# Nanobody substitutions against a Streptomyces DUF35 domain-containing protein

Target, a DUF35 domain-containing protein from Streptomyces: MGSGNTWWAGPSGKTEGREALLRMMRRGGEHAEPALVVCRWCGADEFEVVARECFCVGCCLPLGVPNGWEDGFPGQFPWRLEPTAAPLPPATPGPRIRREEVCWCPGGHGVFETAVAYALEDGRVRGLTVGLRCPEDGTMHLYIDDARVVPVPS

Starting nanobody, numbered sequentially along the chain: QVQLVESGGGLVQAGGSLRLSCAASGRTDSILGMGWFRQAPGKEREFVAVVRVGDGRTDYAHSVKGRFTISRDNAKNTVYLQMNSLKPEDTAVYYCAVFASLGPGRYKFYWGQGTQVTVSS

Backbone model:
């Protein structure tokens, strides 16, 4: 069972590949400039991606951006995502990680460099894109593709 | 909500061992991972070790790999950190941390109050 989402070839070189990921994320773009992310806790820049969340390979803690927490936008947590043109990846509640919820590149690798882009309205996040690059072969993916950010009542 | 209580810290000579424990209570069925961080005076809090509940995968900071072992007692919702071959640079407050599900696609960190580990030369 693969994702229904498209993977794009990209440069295998690290610098060129990261630039290509950021350029891909600007596509269609009224978004803020996309940026590569690092784990705030341990500084690792690679993530395993499961159930709409990016887990740091160094410490296994979640990045938190898809949930709107600890991302520098205080007062917007909690939020939920609604799809726009592309479906959202599967996420099943509960403590179990299901294999179909784990993101794999077409080459079978499960570790990614991650970039985030926000759509802003009046200084608040209203849209989210999460892009992935496989460092092993340079393939790229819009894991969360311009999803609408909707506030959740506390 | 998840509440965390650390124990097992103390004063130990270099080369010695300590075992830290962290008991989780509250909504523990939502926990996806449990781990340890530490913070030395004047430094940023840093990752030490983690175990994922779903698949049991563990990871360690490079500075402790081979000396520290994280383990989990599933029945007690308790995570342990066995610290061997302790060095003075391991001196820090050690914090238990968990990440938990708040619902589909939503996660949150919870932190303990910390337990002091002091390694004298």
């Amino acid at each position: 069972m693969g994702s229904g989402n498209t993977w794009w070839a990209g440069p295998s070189g690290k610098t060129e590949g990261r630039e290509a990921l950021l350029r891909m994320m600007r596509r269609g773009g009224e978004h803020a400039e996309p940026a590569l992310v690092v784990c705030r806790w341990c500084g690792a820049d690679e993530f395993e991606v499961v159930a709409r969340e990016c887990f740091c390979v160094g410490c296994c803690l979640p990045l938190g951006v898809p949930n709107g927490w600890e991302d520098g936008f205080p007062g917007q947590f909690p939020w939920r995502l609604e799809p726009t043109a592309a479906p959202l990846p599967p996420a099943t509640p509960g403590p179990r990680i299901r294999r179909e919820e784990v993101c794999w590149c077409p080459g079978g690798h499960g570790v990614f460099e991650t970039a985030v882009a926000y759509a802003l309205e009046d200084g608040r996040v209203r849209g989210l894109t999460v892009g992935l690059r496989c460092p092993e072969d340079g393939t790229m993916h819009l894991y969360i593709d311009d999803a609408r950010v909707v506030p959740v009542p506390s | 909500q998840v509440q965390l209580v650390e124990s097992g810290g103390g004063l130990v000579q270099a080369g010695g061992s300590l075992r830290l424990s962290c008991a989780a209570s509250g909504r523990t069925d939502s926990i996806l991972g449990m781990g340890w961080f530490r913070q030395a005076p004047g430094k940023e809090r840093e990752f030490v070790a983690v175990v994922r509940v779903g698949d049991g995968r563990t990871d360690y900071a490079h500075s402790v790999k081979g000396r520290f072992t994280i383990s989990r007692d599933n029945a007690k919702n308790t995570v342990y950190l066995q610290m061997n071959s302790l060095k003075p640079e391991d001196t820090a407050v050690y914090y238990c941390a968990v990440f938990a599900s708040l619902g589909p696609g939503r996660y949150k960190f919870y932190w303990g109050q910390g337990t002091q580990v002091t390694v004298s030369s």

Nothing here was measured: both the structures and the effects on binding are computational predictions.

## Candidate 1

With G33→R + D59→E + G103→Q + K108→Y, predicted association improved greatly. The starting nanobody had no reliable placement, whereas this one docked. In CDR1, R33 lay against target F55 and hydrogen-bonded to the C60 backbone, a reach that glycine lacks. In CDR2, E59 rested on target G58 and C59. In CDR3, Q103 grazed target P93 and Y108 found no lasting partner. All four substitutions were carried forward as the reference.

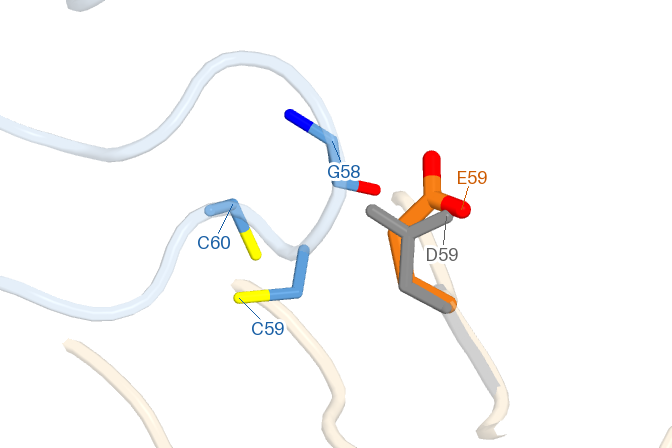
D59→E near target G58, C59 and C60, with the old binder laid onto the new pose (old side chain gray, new orange, target blue). Here and below, any dashes link polar atoms that lie close in one sampled model; the text counts only contacts that most of the models share.

## Candidate 2

D29→I + S101→Y + L102→M + F109→L made the binder far inferior to the reference in predicted binding, with no dependable pose. Binder S101 had rested on target P93 and shared a backbone hydrogen bond with G94, while F109 had covered target P62 and W69. Binder D29 and L102 had made only glancing contacts. Losing the ring at 109 may have mattered, but it was not tested alone.

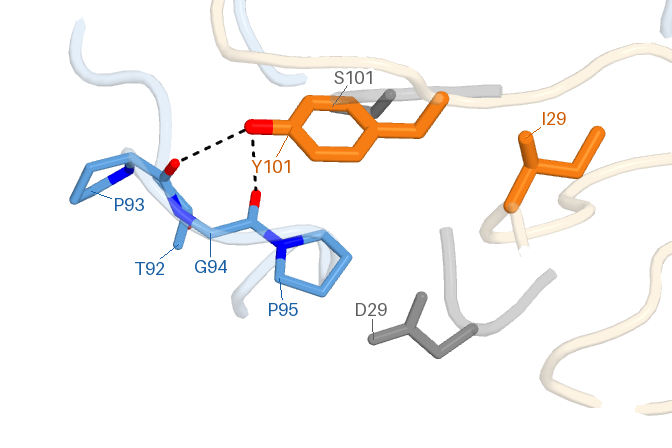
S101→Y and D29→I beside target T92, P93, G94 and P95.

## Candidate 3

The G54→S + R106→E variant was predicted to be an improved binder and became the reference. Binder position 54, in CDR2, had no persistent contact either way. E106 stayed against target R80 but gave up the arginine's contact with V152, and binder Y107 gained one with target P66. Replacing a positive charge beside R80 with a negative one plausibly helped, although no salt bridge appeared and S54 may have contributed.

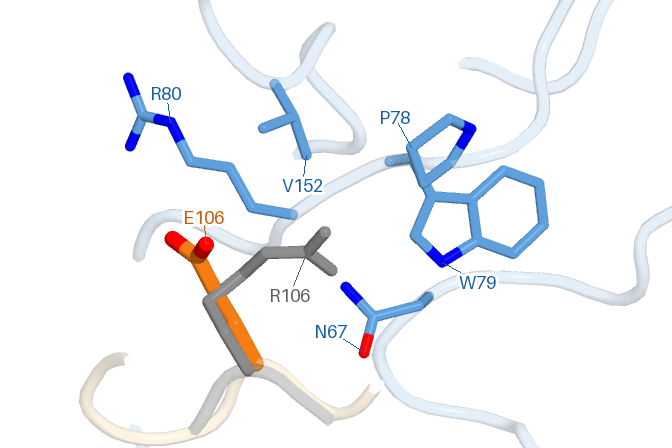
R106→E among target N67, P78, W79, R80 and V152.

## Candidate 4

Modelled with the target, F99→M + G105→T looked a much weaker binder and could not be placed with confidence. In CDR3, F99 had spanned target E53, F55 and P62, a surface that a flat ring probably fits better than a flexible methionine. Binder G105 had lain close to target A51, R52, P66, N67 and A91, perhaps leaving little room for a branched side chain.

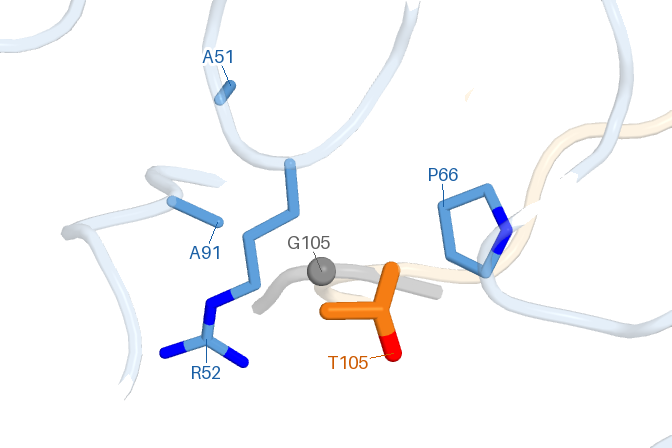
G105→T beside target A51, R52, P66 and A91.

## Candidate 5

With S30→I + L32→H + E59→N + L102→A, predicted association deteriorated sharply and the pose became uncertain. Binder S30 and L102 had hardly met the target. Binder L32, however, had sat on target G94 and P95, where a polar histidine may be a poor replacement, and the shorter N59 may not have reproduced the glutamate's fit against target G58 and C59.

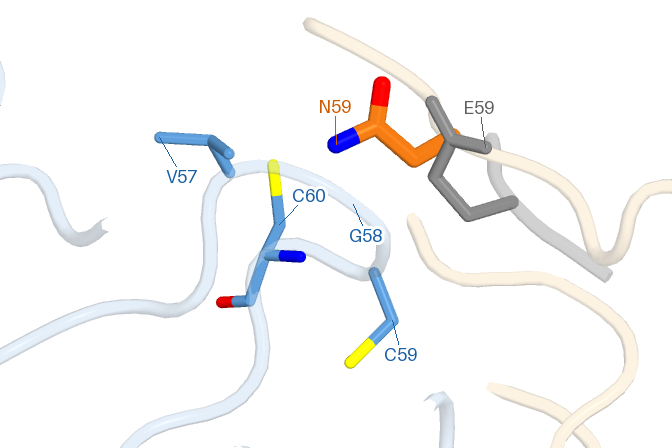
E59→N beside target V57, G58, C59 and C60.

## Candidate 6

F99→W + Y107→G + Y108→H + F109→A left the binder far below the reference in expected binding, though still docked. Binder W99 met target L61, P62 and W69, leaving E53 and F55. G107 retained a backbone hydrogen bond to target N67 but lost the tyrosine's bond to A51 and its contacts with E53 and P66. Binder H108 left target P78, which Y108 had come to cover, and A109 only brushed W69. Stripping so much aromatic surface from CDR3 probably cost more than tryptophan could restore.

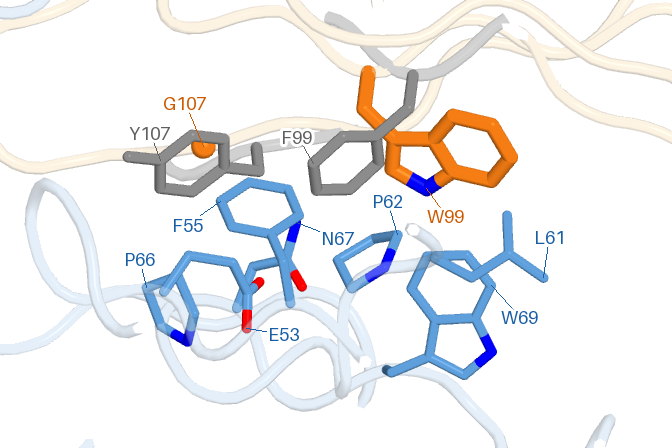
Y107→G and F99→W among target E53, F55, L61, P62, P66, N67 and W69.

## Candidate 7

For R33→N + E106→R, the prediction was a severely impaired binder with no settled placement. Candidate 1 had docked with arginine at 106, so suspicion fell mainly on binder position 33. Asparagine can donate a hydrogen bond, but is probably too short to lie along target F55 while reaching the C60 backbone.

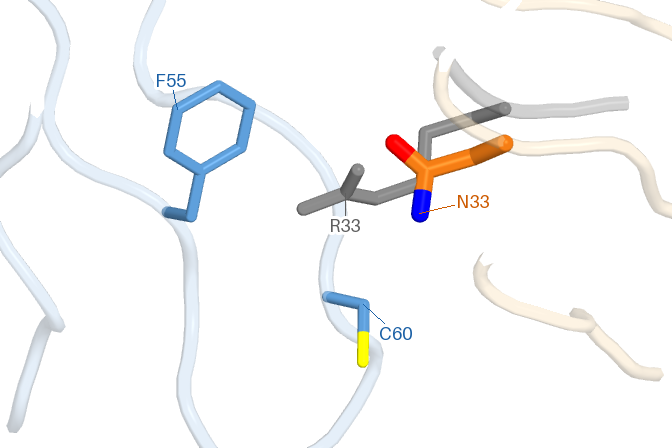
R33→N beside target F55 and C60.

## Candidate 8

The modelled D29→Y + F99→V + S101→Y + E106→Y variant appeared to bind more weakly. Binder Y101 hydrogen-bonded to the target T92 backbone and covered P93 and G94, Y106 exchanged target R80 for P78 and V152, and Y29 remained peripheral. Meanwhile, binder V99 kept only target P62, and binder V50 lost target C60 and L61. The new contacts apparently did not repay these losses.

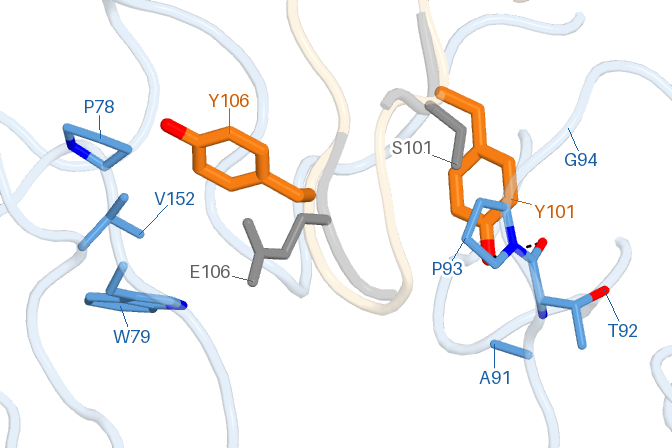
S101→Y and E106→Y near target P78, W79, A91, T92, P93, G94 and V152.

## Candidate 9

With E59→D + Q103→S + G105→Y + F109→V, computed association fell steeply and no reliable pose remained. Binder positions 59 and 103 were shortened, a bulky ring entered the close quarters at 105, and the ring that had covered target P62 and W69 was removed. Crowding and lost hydrophobic contact were both plausible causes.

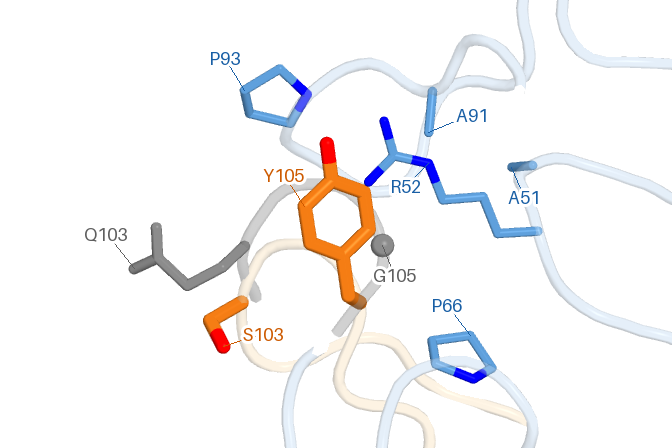
G105→Y and Q103→S near target A51, R52, P66, A91 and P93.

## Candidate 10

R33→Q + E59→D + S101→D + G105→A was predicted to bind far less well than the reference, again without a credible placement. The binder lost the arginine that had engaged target F55 and C60, and gained a charge where S101 had met the nonpolar P93. Even alanine might disturb a glycine-dependent turn at 105, though the accompanying substitutions left that unproven.

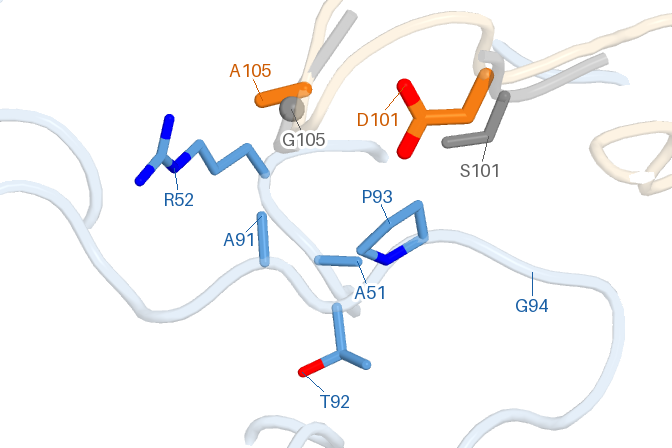
G105→A and S101→D near target A51, R52, A91, T92, P93 and G94.

## Candidate 11

The S54→G + E59→D + Q103→G + E106→R variant came out heavily impaired in the prediction, but stayed docked. Binder D59 held target C59 and lost G58, while R106 again placed a positive charge against target R80. Contacts at binder positions 54 and 103 were unchanged, so the visible differences hardly explained so large a drop. Only R33 and Y108 now differed from the start, so that pair sufficed for a modelled pose.

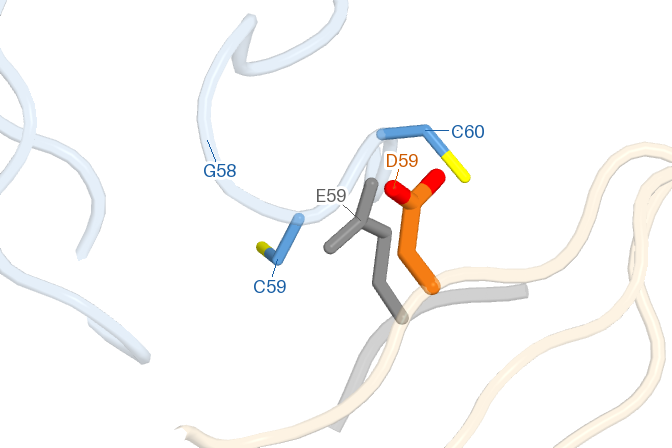
E59→D beside target G58, C59 and C60.

## Candidate 12

In the model, R52→F + Y107→D gave a much weaker binder whose position was unresolved. Binder R52, in CDR2, had formed a salt bridge with target E48, which phenylalanine cannot do. Binder D107 replaced the ring that had lain on target E53 and P66, potentially bringing two negative charges together. Either substitution could have been responsible.

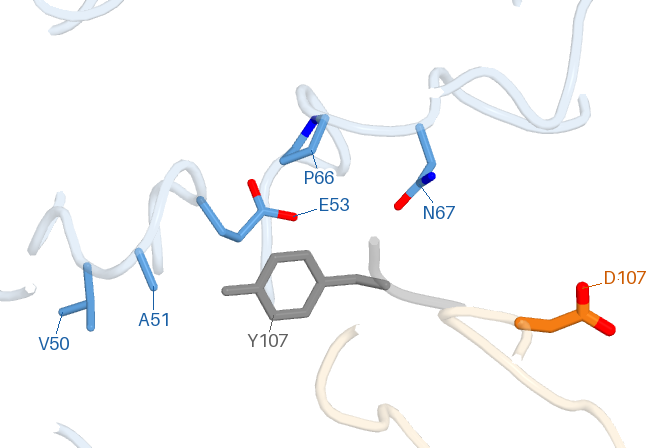
Y107→D near target V50, A51, E53, P66 and N67, with the variant laid onto the earlier design's pose.

## Candidate 13

With V50→M + P104→W + E106→Y + F109→W, predicted association deteriorated. Binder M50 kept target L61 but lost C60, and W104 only skimmed target P93, where proline had sat snugly. Binder Y106 met target W79 and R80, while W109 traded target W69 for L61. Despite added contacts from binder R57 and Y108, the larger side chains seemed to rearrange the fit without improving it.

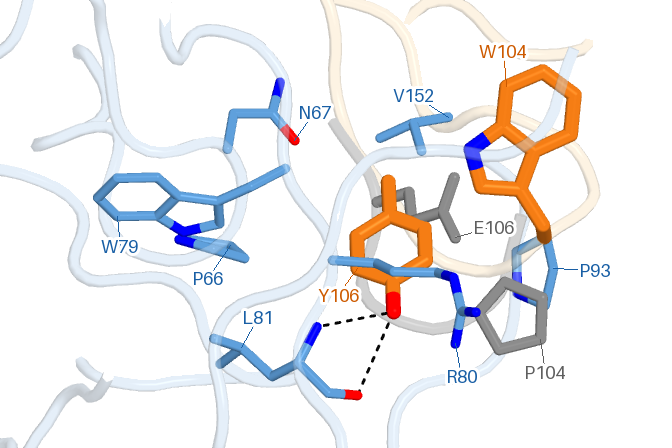
E106→Y and P104→W near target P66, N67, W79, R80, L81, P93 and V152.

## Candidate 14

F99→H + S101→H + L102→I + F109→R put expected binding far below that of the reference. Binder H101 hydrogen-bonded to the target backbone at T92 and G94, and I102 stayed marginal. However, binder H99 retained only target P62, R109 retained only W69, and binder V50 and Y107 also lost contacts. Polar side chains were probably poor replacements for the two phenylalanines on this largely hydrophobic patch.

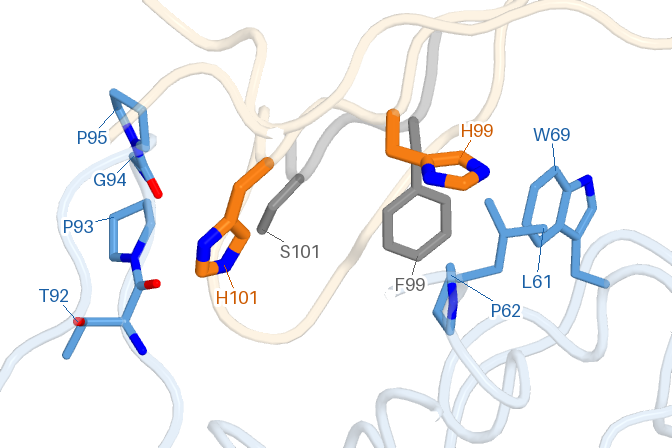
S101→H and F99→H near target L61, P62, W69, T92, P93, G94 and P95.

## Candidate 15

For I31→L + Y107→K, the computed verdict was an impaired binder. Binder position 31 brushed target P95 with either side chain. K107 preserved the hydrogen bond to target A51 and the contact with E53, but lost P66 and the backbone bond to N67; binder S101 also slipped off target P93. A charge complementary to E53 apparently did not make up for the tyrosine ring.

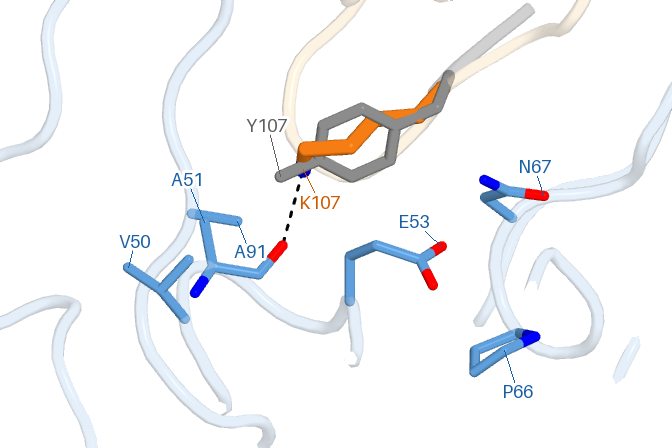
Y107→K among target V50, A51, E53, P66, N67 and A91.

## What the target favors

The best design was candidate 3, carrying G33→R + G54→S + D59→E + G103→Q + R106→E + K108→Y, with a confidently modelled interface and far better predicted binding than the start.

Final sequence: QVQLVESGGGLVQAGGSLRLSCAASGRTDSILRMGWFRQAPGKEREFVAVVRVSDGRTEYAHSVKGRFTISRDNAKNTVYLQMNSLKPEDTAVYYCAVFASLQPGEYYFYWGQGTQVTVSS

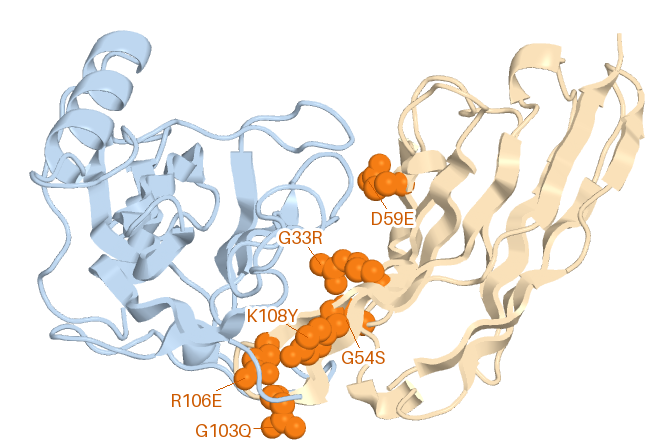
The final complex, with the target pale blue, the binder pale orange and side chains that differ from the start as orange spheres.

The predictions favored aromatic CDR3 side chains: F99 on target E53, F55 and P62, Y107 on E53 and P66, Y108 on P78, and F109 on P62 and W69. Binder V50 and the framework residues F37 and F47, the latter two never varied, covered target L61 and its surroundings. Binder L32, S101 and P104 lay along the target's P93–P95 loop.

Around these, the models favored long polar side chains: binder R33 reaching target F55 and the C60 backbone, R52 pairing with target E48, E59 on target G58 and C59, and E106 beside target R80.

The predictions argued against shortening binder positions 33 or 59, adding a side chain at 105, replacing the CDR3 aromatics, or enlarging residues merely to add contacts. Every candidate combined substitutions, so these preferences for individual positions remain inferences.